Researcher: This site mixes exposed strand backbone with hydrophobic patches and charged side chains, so a binder must satisfy polar groups while covering greasy ones. The target is a Bacteroidota secretion system C-terminal sorting domain-containing protein, and the binder is an antibody Fv.

Target: MDYKLNNYPNPFNESTVIEATIPENTSGEIIITDVTGKQVQRVVLSTSKNKVELQGNELGYGIFFYSLYINGEYIQTKKLIRIQ

Starting binder: VH: EVQLVESGGGLVQPGGSLRLSCATSGYTYGAHPIHWMRQAPGKGLEWVAGINVNLGRASHNQRFMDRFTISVDKSTSTAYMQMNSLRAEDTAVYYCARPIWDDDPYSLGPRLVWGQGTLVTVSS VL: DIQMTQSPSSLSASVGDRVTITCRASQDIDDYLNWYQQKPGKAPKLLIYYADTLESGVPSRFSGSGSGTDYTLTISSLQPEDFATYYCQQGYNTPFTFGQGTKVEIK

Structure prediction before any mutation:
């Protein structure tokens, strides 16, 4: 399954949209972590809500990571970059 | 520098159990899983399972069904793999590995760092 | 699961030859592809990650290319220490999967 996990824009300042194709009858979850591995945000996606806007003012500047979980199982991680 | 050290391998009879350990050290960026791979003698490589140390969330290769379970001790940054109902075909070198992301904003993918491996032999 | 198909399974070559090994994924893996070298009795050694990025300390005669589903490892001038088995591996989605390997032998 290609979940097509992505965010745009990247890098971003004000906001970015995280999106993924979530299979029917599954739950999608994005965990955002800082460079130390600390969870800084959690986002839920579903088949019908496949995009979520992430507000930059809830993050500091720099490198973050977002990881996709499907039905609680780890799938993949991508890099997220906030700059001014 | 990230280092991974596997331990807990050895000789076990069919139907027996072993617990493998993967101790990690060094700084890494982000919450990255620790993965277990294996390679049977003369065979290719297989991914077995992975677990995020910080979150305790796991993923398992369904090929091994429910015989292998992975866990973590967050306080020691150590992942464990409990192997039960072992069979002769489970004889392999077991490696742990961890993705390492760098701090370059233009670097788009991680490198994978491997431990040295621990041998598990399942024999009567 | 993402299937990885390597070609060829083995090849014979001489020192100085250009060697090309290909790897095809059953779906787009967004360049999350690693190449490893493995010698008997040793752990796999990372050569290339993210399709085309050379690991530190790996000789420049190794290079990676490709995108989407089709990826290539090239050794521009084969050296005696390069006789080994080579594996591709996708790191895009769990379960992570490997090609079956390519054994490079001396002619």
């Amino acid at each position: 399954m290609d979940y097509k996990l992505n965010n745009y824009p990247n890098p971003f300042n004000e906001s970015t949209v995280i999106e993924a194709t979530i299979p029917e009858n599954t739950s999608g979850e994005i965990i955002i972590t800082d460079v130390t591995g600390k969870q800084v945000q959690r986002v839920v996606l579903s088949t019908s809500k496949n995009k979520v806007e992430l507000q930059g003012n809830e993050l500091g500047y720099g490198i973050f990571f977002y990881s996709l979980y499907i039905n609680g199982e780890y799938i993949q991680t991508k890099k997220l970059i906030r700059i001014q | 520098e990230v280092q991974l050290v596997e331990s807990g391998g050895g000789l076990v009879q069919p139907g027996g159990s072993l617990r493998l350990s993967c101790a990690t050290s060094g700084y890494t960026y982000g919450a990255h899983p620790i993965h277990w791979m294996r390679q049977a003698p003369g065979k290719g490589l297989e991914w077995v399972a992975g677990i995020n140390v910080n979150l305790g969330r796991a993923s398992h290769n369904q090929r091994f069904m429910d015989r292998f379970t992975i866990s973590v001790d967050k306080s020691t940054s150590t992942a464990y793999m409990q192997m039960n109902s072992l069979r002769a075909e489970d004889t392999a070198v077991y490696y742990c590995a961890r993705p390492i992301w760098d701090d370059d904003p233009y670097s788009l993918g991680p490198r994978l760092v491997w431990g040295q491996g621990t041998l598990v032999t399942v024999s009567s | 699961d993402i299937q990885m198909t390597q070609s060829p399974s083995s090849l014979s070559a001489s020192v100085g030859d250009r060697v090309t090994i290909t790897c095809r994924a059953s779906q787009d893996i967004d360049d999350y592809l690693n190449w490893y070298q493995q010698k008997p009795g040793k752990a796999p050694k990372l050569l290339i990650y993210y399709a085309d990025t050379l690991e530190s300390g790996v000789p420049s005669r190794f290079s990676g290319s490709g995108s989407g589903t089709d990826y290539t490892l090239t050794i521009s001038s084969l050296q005696p220490e390069d006789f080994a088995t080579y594996y591709c591996q996708q790191g895009y989605n769990t379960p992570f999967t490997f090609g079956q390997g390519t054994k490079v032998e001396i002619k």

Modeller: All structures and binding effects here are computed, with nothing made or measured. H: and L: mark the heavy and light chains, each numbered sequentially; target residues have no prefix.

Researcher: Would H:Gly30 to Lys, in CDR-H1, change binding?

Modeller: Yes, it is predicted to weaken it. Glycine makes a backbone hydrogen bond with Val35, whereas lysine only grazes Thr36. The loop may need glycine's flexibility. The starting design remains the incumbent.

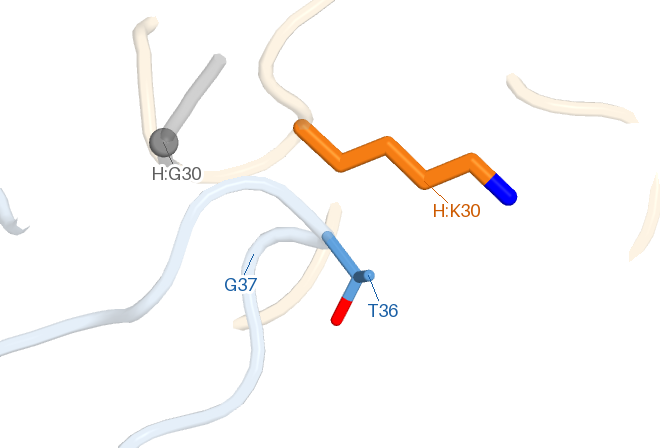
H:Gly30 to Lys near Thr36 and Gly37, with the old binder overlaid on the new pose, old side chain gray, new orange and target residues blue. Throughout, dashed lines are the polar contacts of just the one model drawn; the text follows the consensus of the predictions, so the two can differ.

Researcher: Does H:His32 to Asn with H:Ala58 to Gly tighten or loosen the complex?

Modeller: It tightens the modelled complex, and both carry forward. H:Asn32 trades packing on Phe65 for a hydrogen bond to Thr77. In CDR-H2, H:Gly58 pairs its backbone with Tyr74, which alanine only brushed. Either could be responsible.

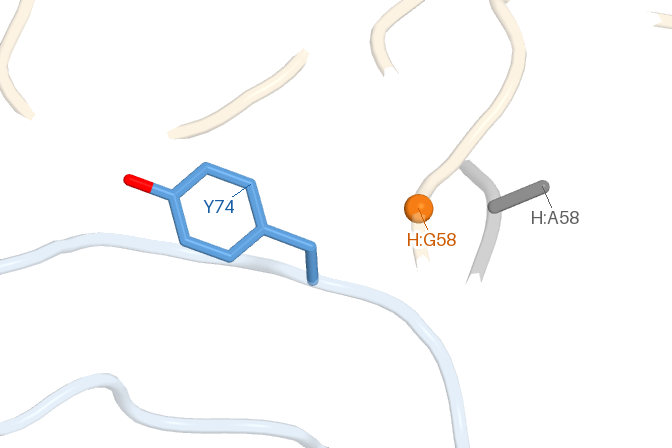
H:Ala58 to Gly beside Tyr74.

Researcher: Would H:Ser107 to Ile with L:Asn93 to Arg bind weaker or stronger?

Modeller: Stronger, the prediction says, so both stay. In CDR-H3, H:Ile107 keeps serine's backbone bond to Lys79. In CDR-L3, L:Arg93 still bonds to Met1's backbone and packs on Ile75, swaps a hydrogen bond to Gln76 for packing, and reaches Tyr3. Its neighbours gain hydrogen bonds too, but the replacements' shares are unresolved.

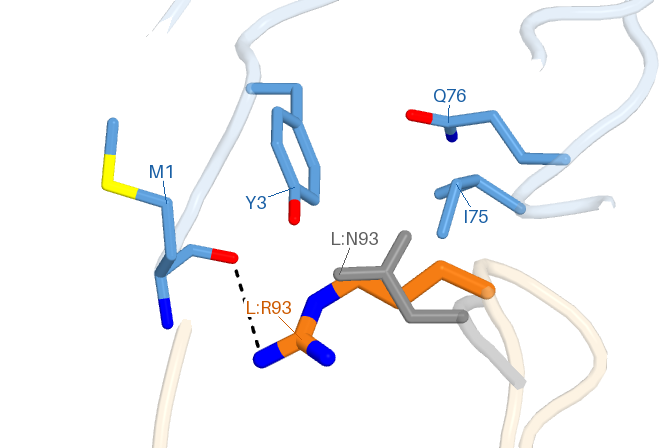
L:Asn93 to Arg among Met1, Tyr3, Ile75 and Gln76.

Researcher: True or false: H:Pro33 to Phe binds less tightly than the incumbent.

Modeller: False; predicted binding is tighter, making this the incumbent. Both residues pack on Tyr74, but a phenyl ring plausibly fits that aromatic surface better.

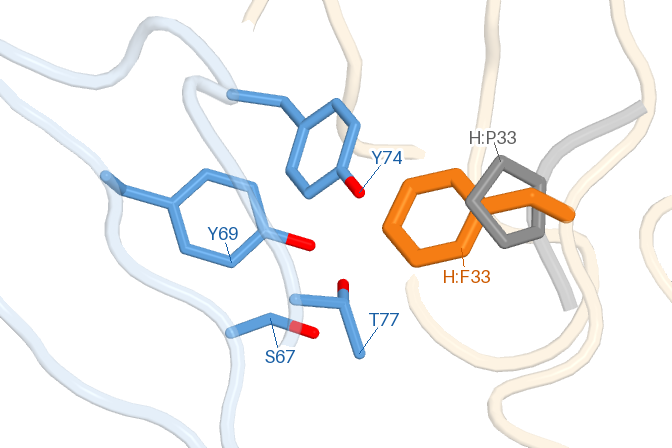
H:Pro33 to Phe near Ser67, Tyr69, Tyr74 and Thr77.

Researcher: Is the binder worse after H:Pro105 to Trp with L:Arg93 to Met?

Modeller: No, it is expected to bind about the same, so neither is kept. Tryptophan extends proline's Ile81 contact to Ile63 and Ile83, while methionine loses Met1 and Tyr3. Gain and loss may cancel.

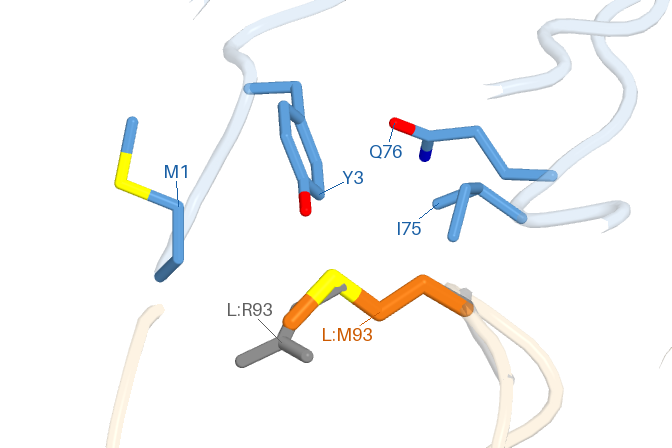
L:Arg93 to Met among Met1, Tyr3, Ile75 and Gln76.

Researcher: Imagine only H:Thr28 to Asn and H:Ala31 to Gly. How would affinity compare?

Modeller: Predicted affinity is comparable, and the incumbent stands. Both old residues merely skim the target. Asparagine still brushes Val35 and glycine makes no lasting contact, so little seems at stake.

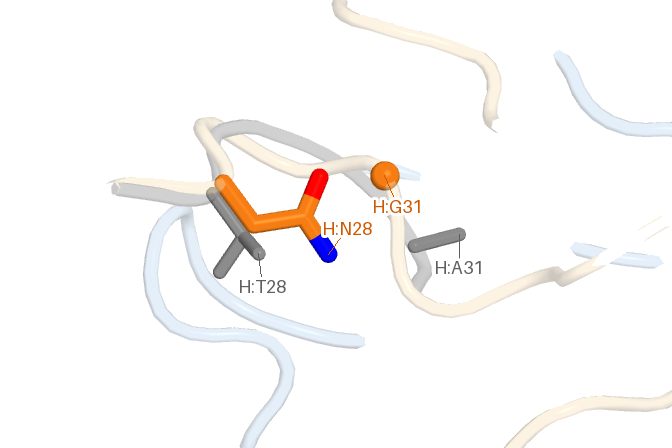
H:Thr28 to Asn and H:Ala31 to Gly, with the old binder overlaid on the new pose and no target residue near enough to draw.

Researcher: Would H:Tyr29 to Trp with L:Tyr32 to Phe bind any differently?

Modeller: Essentially no differently in the model, so neither stays. H:Trp29 adds Ile63 to tyrosine's contacts with Val35 and Phe65. L:Phe32 rests on Lys78 as tyrosine does, suggesting the hydroxyl matters little.

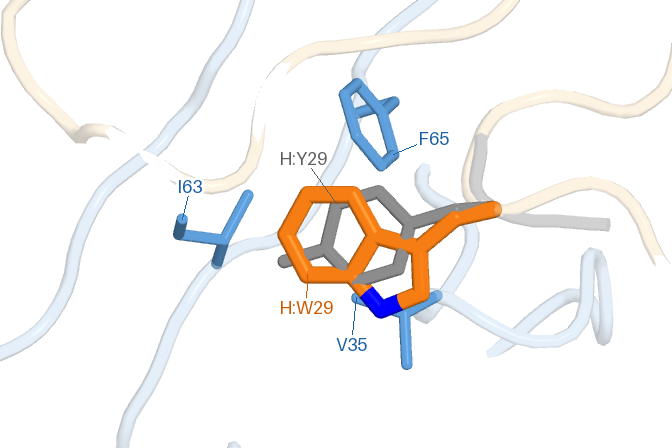
H:Tyr29 to Trp against Val35, Ile63 and Phe65.

Researcher: Does L:Tyr92 to Lys with L:Thr94 to Pro tighten or loosen things?

Modeller: It loosens the modelled complex greatly and is dropped. L:Lys92 forms a salt bridge with Asp2 in place of a hydrogen bond, but loses the backbone bond to Gln76. Proline, lacking both hydroxyl and amide hydrogen, packs on Tyr74 and Ile75 without threonine's bonds to their backbone. L:Asp30 also loses its salt bridge with Lys78. The disrupted hydrogen bonding is the likely cause.

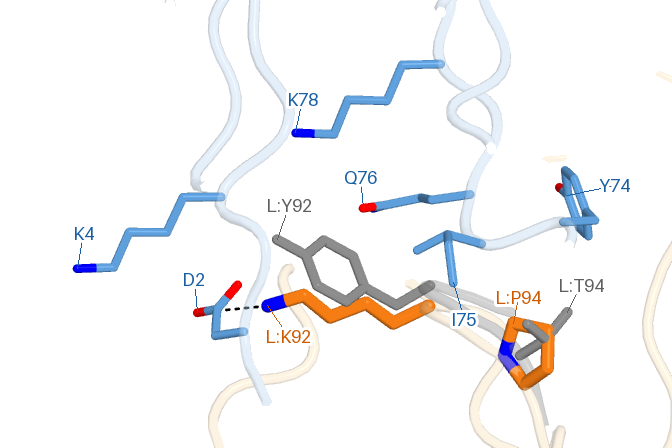
L:Tyr92 to Lys and L:Thr94 to Pro near Asp2, Tyr74, Ile75, Gln76 and Lys78.

Researcher: Would L:Asp30 to Gln, in CDR-L1, be weaker or stronger?

Modeller: Probably neither; the predictions are roughly equal, and aspartate stays. The salt bridge with Lys78 becomes a hydrogen bond, so a neutral polar partner apparently suffices.

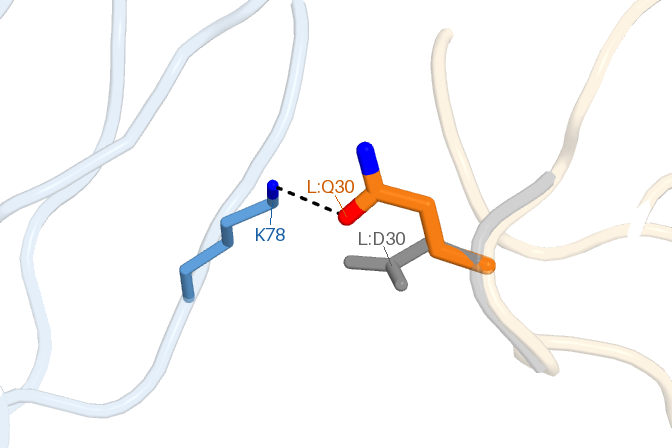
L:Asp30 to Gln beside Lys78.

Researcher: True or false: H:Gly58 to Asn with L:Thr94 to Leu binds less tightly.

Modeller: True, far less tightly by prediction, so the incumbent holds. H:Asn58 loses the backbone pairing with Tyr74. L:Leu94 keeps its Tyr74 packing and backbone pairing with Ile75, but has no hydroxyl to bond to the target's backbone. Both sides of Tyr74 lose hydrogen bonds, and either loss could dominate.

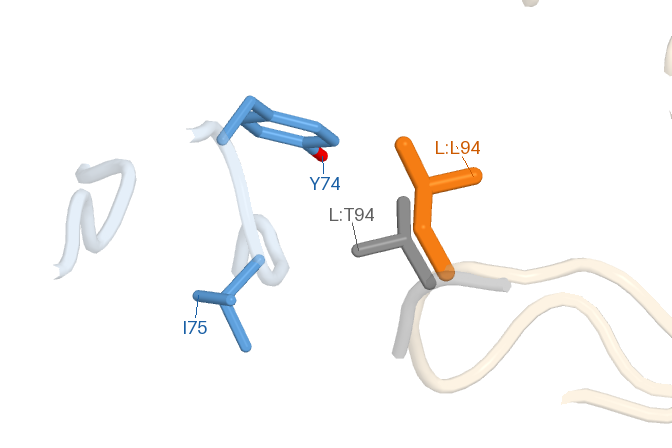
L:Thr94 to Leu beside Tyr74 and Ile75.

Researcher: Is the binder worse after H:Phe33 to Trp?

Modeller: Yes, computed binding is worse, and phenylalanine stays. Both pack on Tyr74, so the contacts don't explain it. The indole may be too bulky.

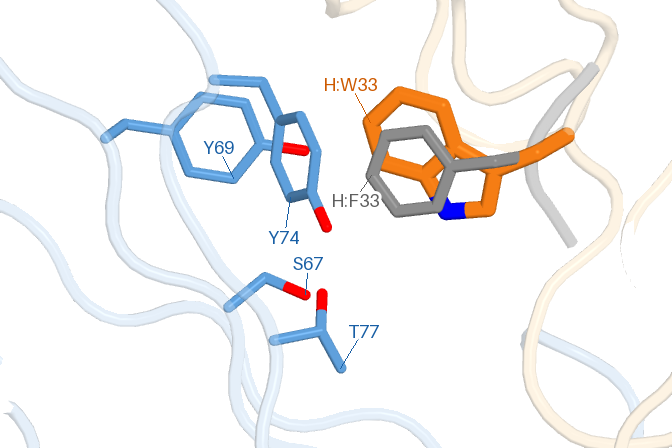
H:Phe33 to Trp near Ser67, Tyr69, Tyr74 and Thr77.

Researcher: How would affinity compare with just H:Phe33 to Leu and H:Gly58 to Ala?

Modeller: Predicted affinity is lower than the incumbent's, so both are dropped. Leucine still packs on Tyr74, and alanine keeps the backbone bond this time. Elsewhere, contacts with Glu73, Ile81 and Asp2 go, and H:Arg57 sits near the like-charged Arg42, suggesting a subtly shifted fit.

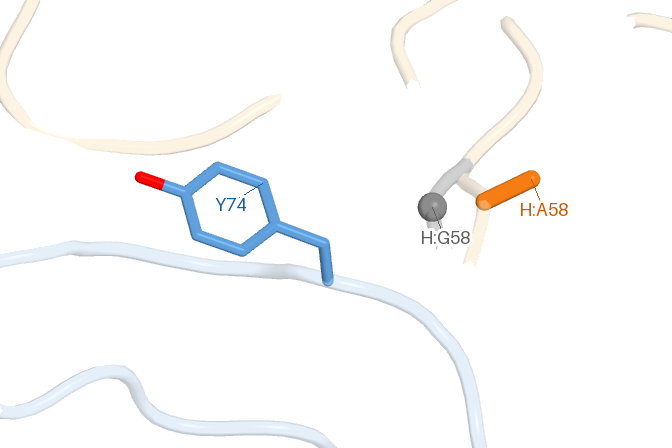
H:Gly58 to Ala beside Tyr74.

Researcher: Would H:Gly30 to Trp with H:Phe33 to Ile alter binding?

Modeller: Yes, the model has it binding more weakly, and neither is kept. Tryptophan keeps the Val35 backbone bond and packs on Val35, Ile63 and Phe65, but loses the incumbent's backbone bond with Gly37. Isoleucine still meets Tyr74. The added packing apparently cannot offset losing glycine, the phenyl ring or both.

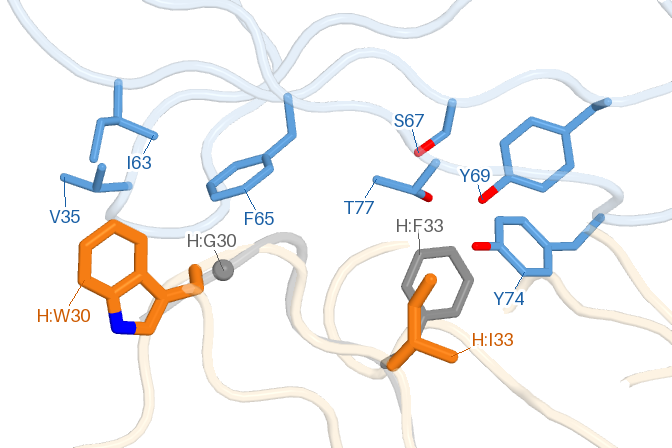
H:Gly30 to Trp and H:Phe33 to Ile near Val35, Ile63, Phe65 and Tyr74.

Researcher: Does H:Tyr29 to Arg tighten or loosen the complex?

Modeller: Neither; the modelled complex is about as tight, and tyrosine stays. Arginine leaves Phe65 and only grazes Val35, while H:Pro105 picks up Ile63 and H:Tyr106 picks up Pro11. Either those compensate or the ring contributes little.

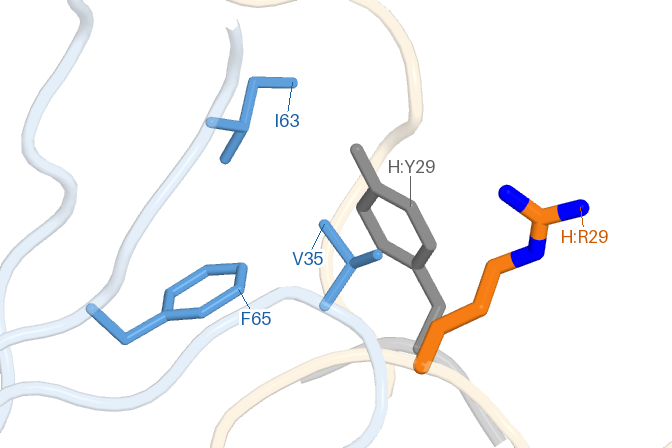
H:Tyr29 to Arg near Val35, Ile63 and Phe65.

Researcher: Would H:Asn32 to Gln with H:His35 to Leu be weaker or stronger?

Modeller: Roughly equal in the prediction, so the incumbent continues. By now H:Asn32 only brushes Thr36 and Gly37, and the longer glutamine packs on Thr36. H:Leu35 gives up histidine's faint touch on Tyr74. Both positions seem peripheral.

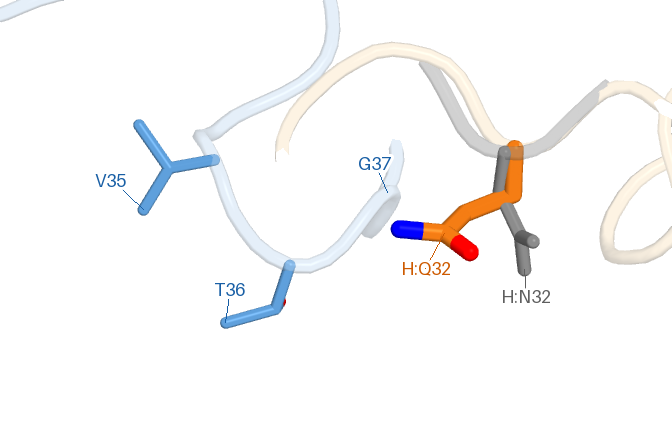
H:Asn32 to Gln near Val35, Thr36 and Gly37.

Researcher: True or false: H:Asp104 to Ser binds less tightly.

Modeller: False; predicted binding is about equal, and aspartate stays. Both bond to Lys79 through their backbone, which probably makes the side-chain charge dispensable.

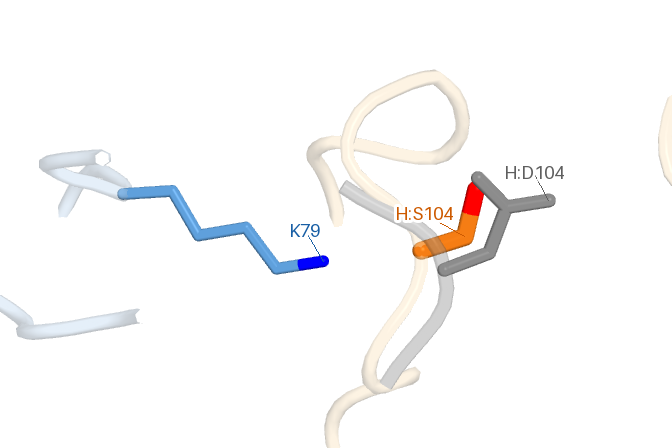
H:Asp104 to Ser beside Lys79.

Researcher: Is the binder worse after H:Asn32 to Tyr with L:Tyr92 to Glu?

Modeller: Yes, it is predicted to bind worse, and neither is kept. H:Tyr32 packs on Thr36 and Gly37 and bonds to Thr36's backbone. L:Glu92 keeps the backbone bond to Gln76 and adds a side-chain bond, but loses Asp2. Like charges may repel there, though the pair prevents assigning blame.

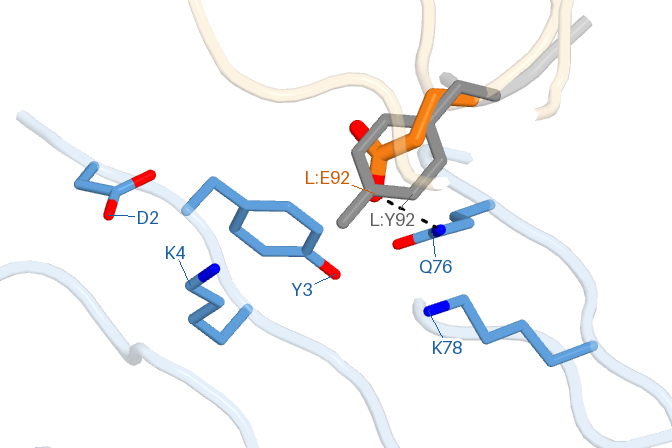
L:Tyr92 to Glu near Asp2, Tyr3, Lys4, Gln76 and Lys78.

Researcher: Which design comes out best?

Modeller: The one carrying H:Asn32, H:Phe33, H:Gly58, H:Ile107 and L:Arg93. Its predicted binding is far better than the start's, with a confidently modelled interface.

Final binder: VH: EVQLVESGGGLVQPGGSLRLSCATSGYTYGANFIHWMRQAPGKGLEWVAGINVNLGRGSHNQRFMDRFTISVDKSTSTAYMQMNSLRAEDTAVYYCARPIWDDDPYILGPRLVWGQGTLVTVSS VL: DIQMTQSPSSLSASVGDRVTITCRASQDIDDYLNWYQQKPGKAPKLLIYYADTLESGVPSRFSGSGSGTDYTLTISSLQPEDFATYYCQQGYRTPFTFGQGTKVEIK

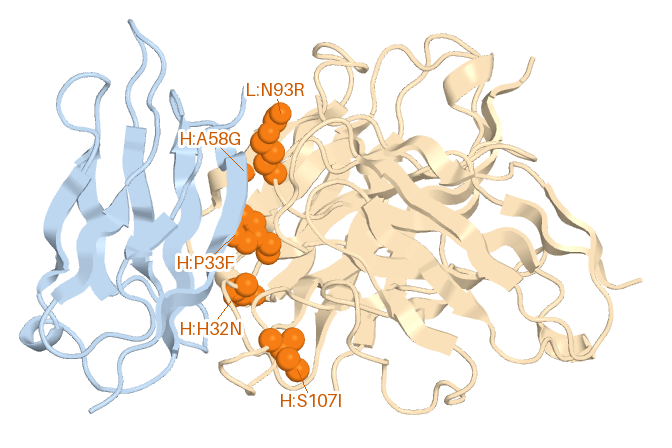
The final complex, target pale blue and binder pale orange, with side chains that differ from the start as orange spheres.

Researcher: What does this target want from a binder?

Modeller: The predictions favor hydrogen bonding along the strand from Tyr74 to Gln76, with glycine at H:58, threonine at L:94 and tyrosine at L:92, though these are only tested in pairs. They favor glycine at H:30 against the Val35 loop, and phenylalanine over proline or tryptophan at H:33 against Tyr74. L:Arg93 reaches the target's N-terminus, while CDR-H3 holds Lys79 through backbone bonds. H:Arg57 pairs with Glu29 and H:Trp101 covers Phe65, but neither is varied.

H:29 tolerates different large side chains, and L:30 and H:104 accept neutral polar ones. The predictions argue against charging L:92, enlarging H:30 or H:58, making H:33 aliphatic and, above all, combinations that strip hydrogen bonds from the backbone around Tyr74 and Ile75.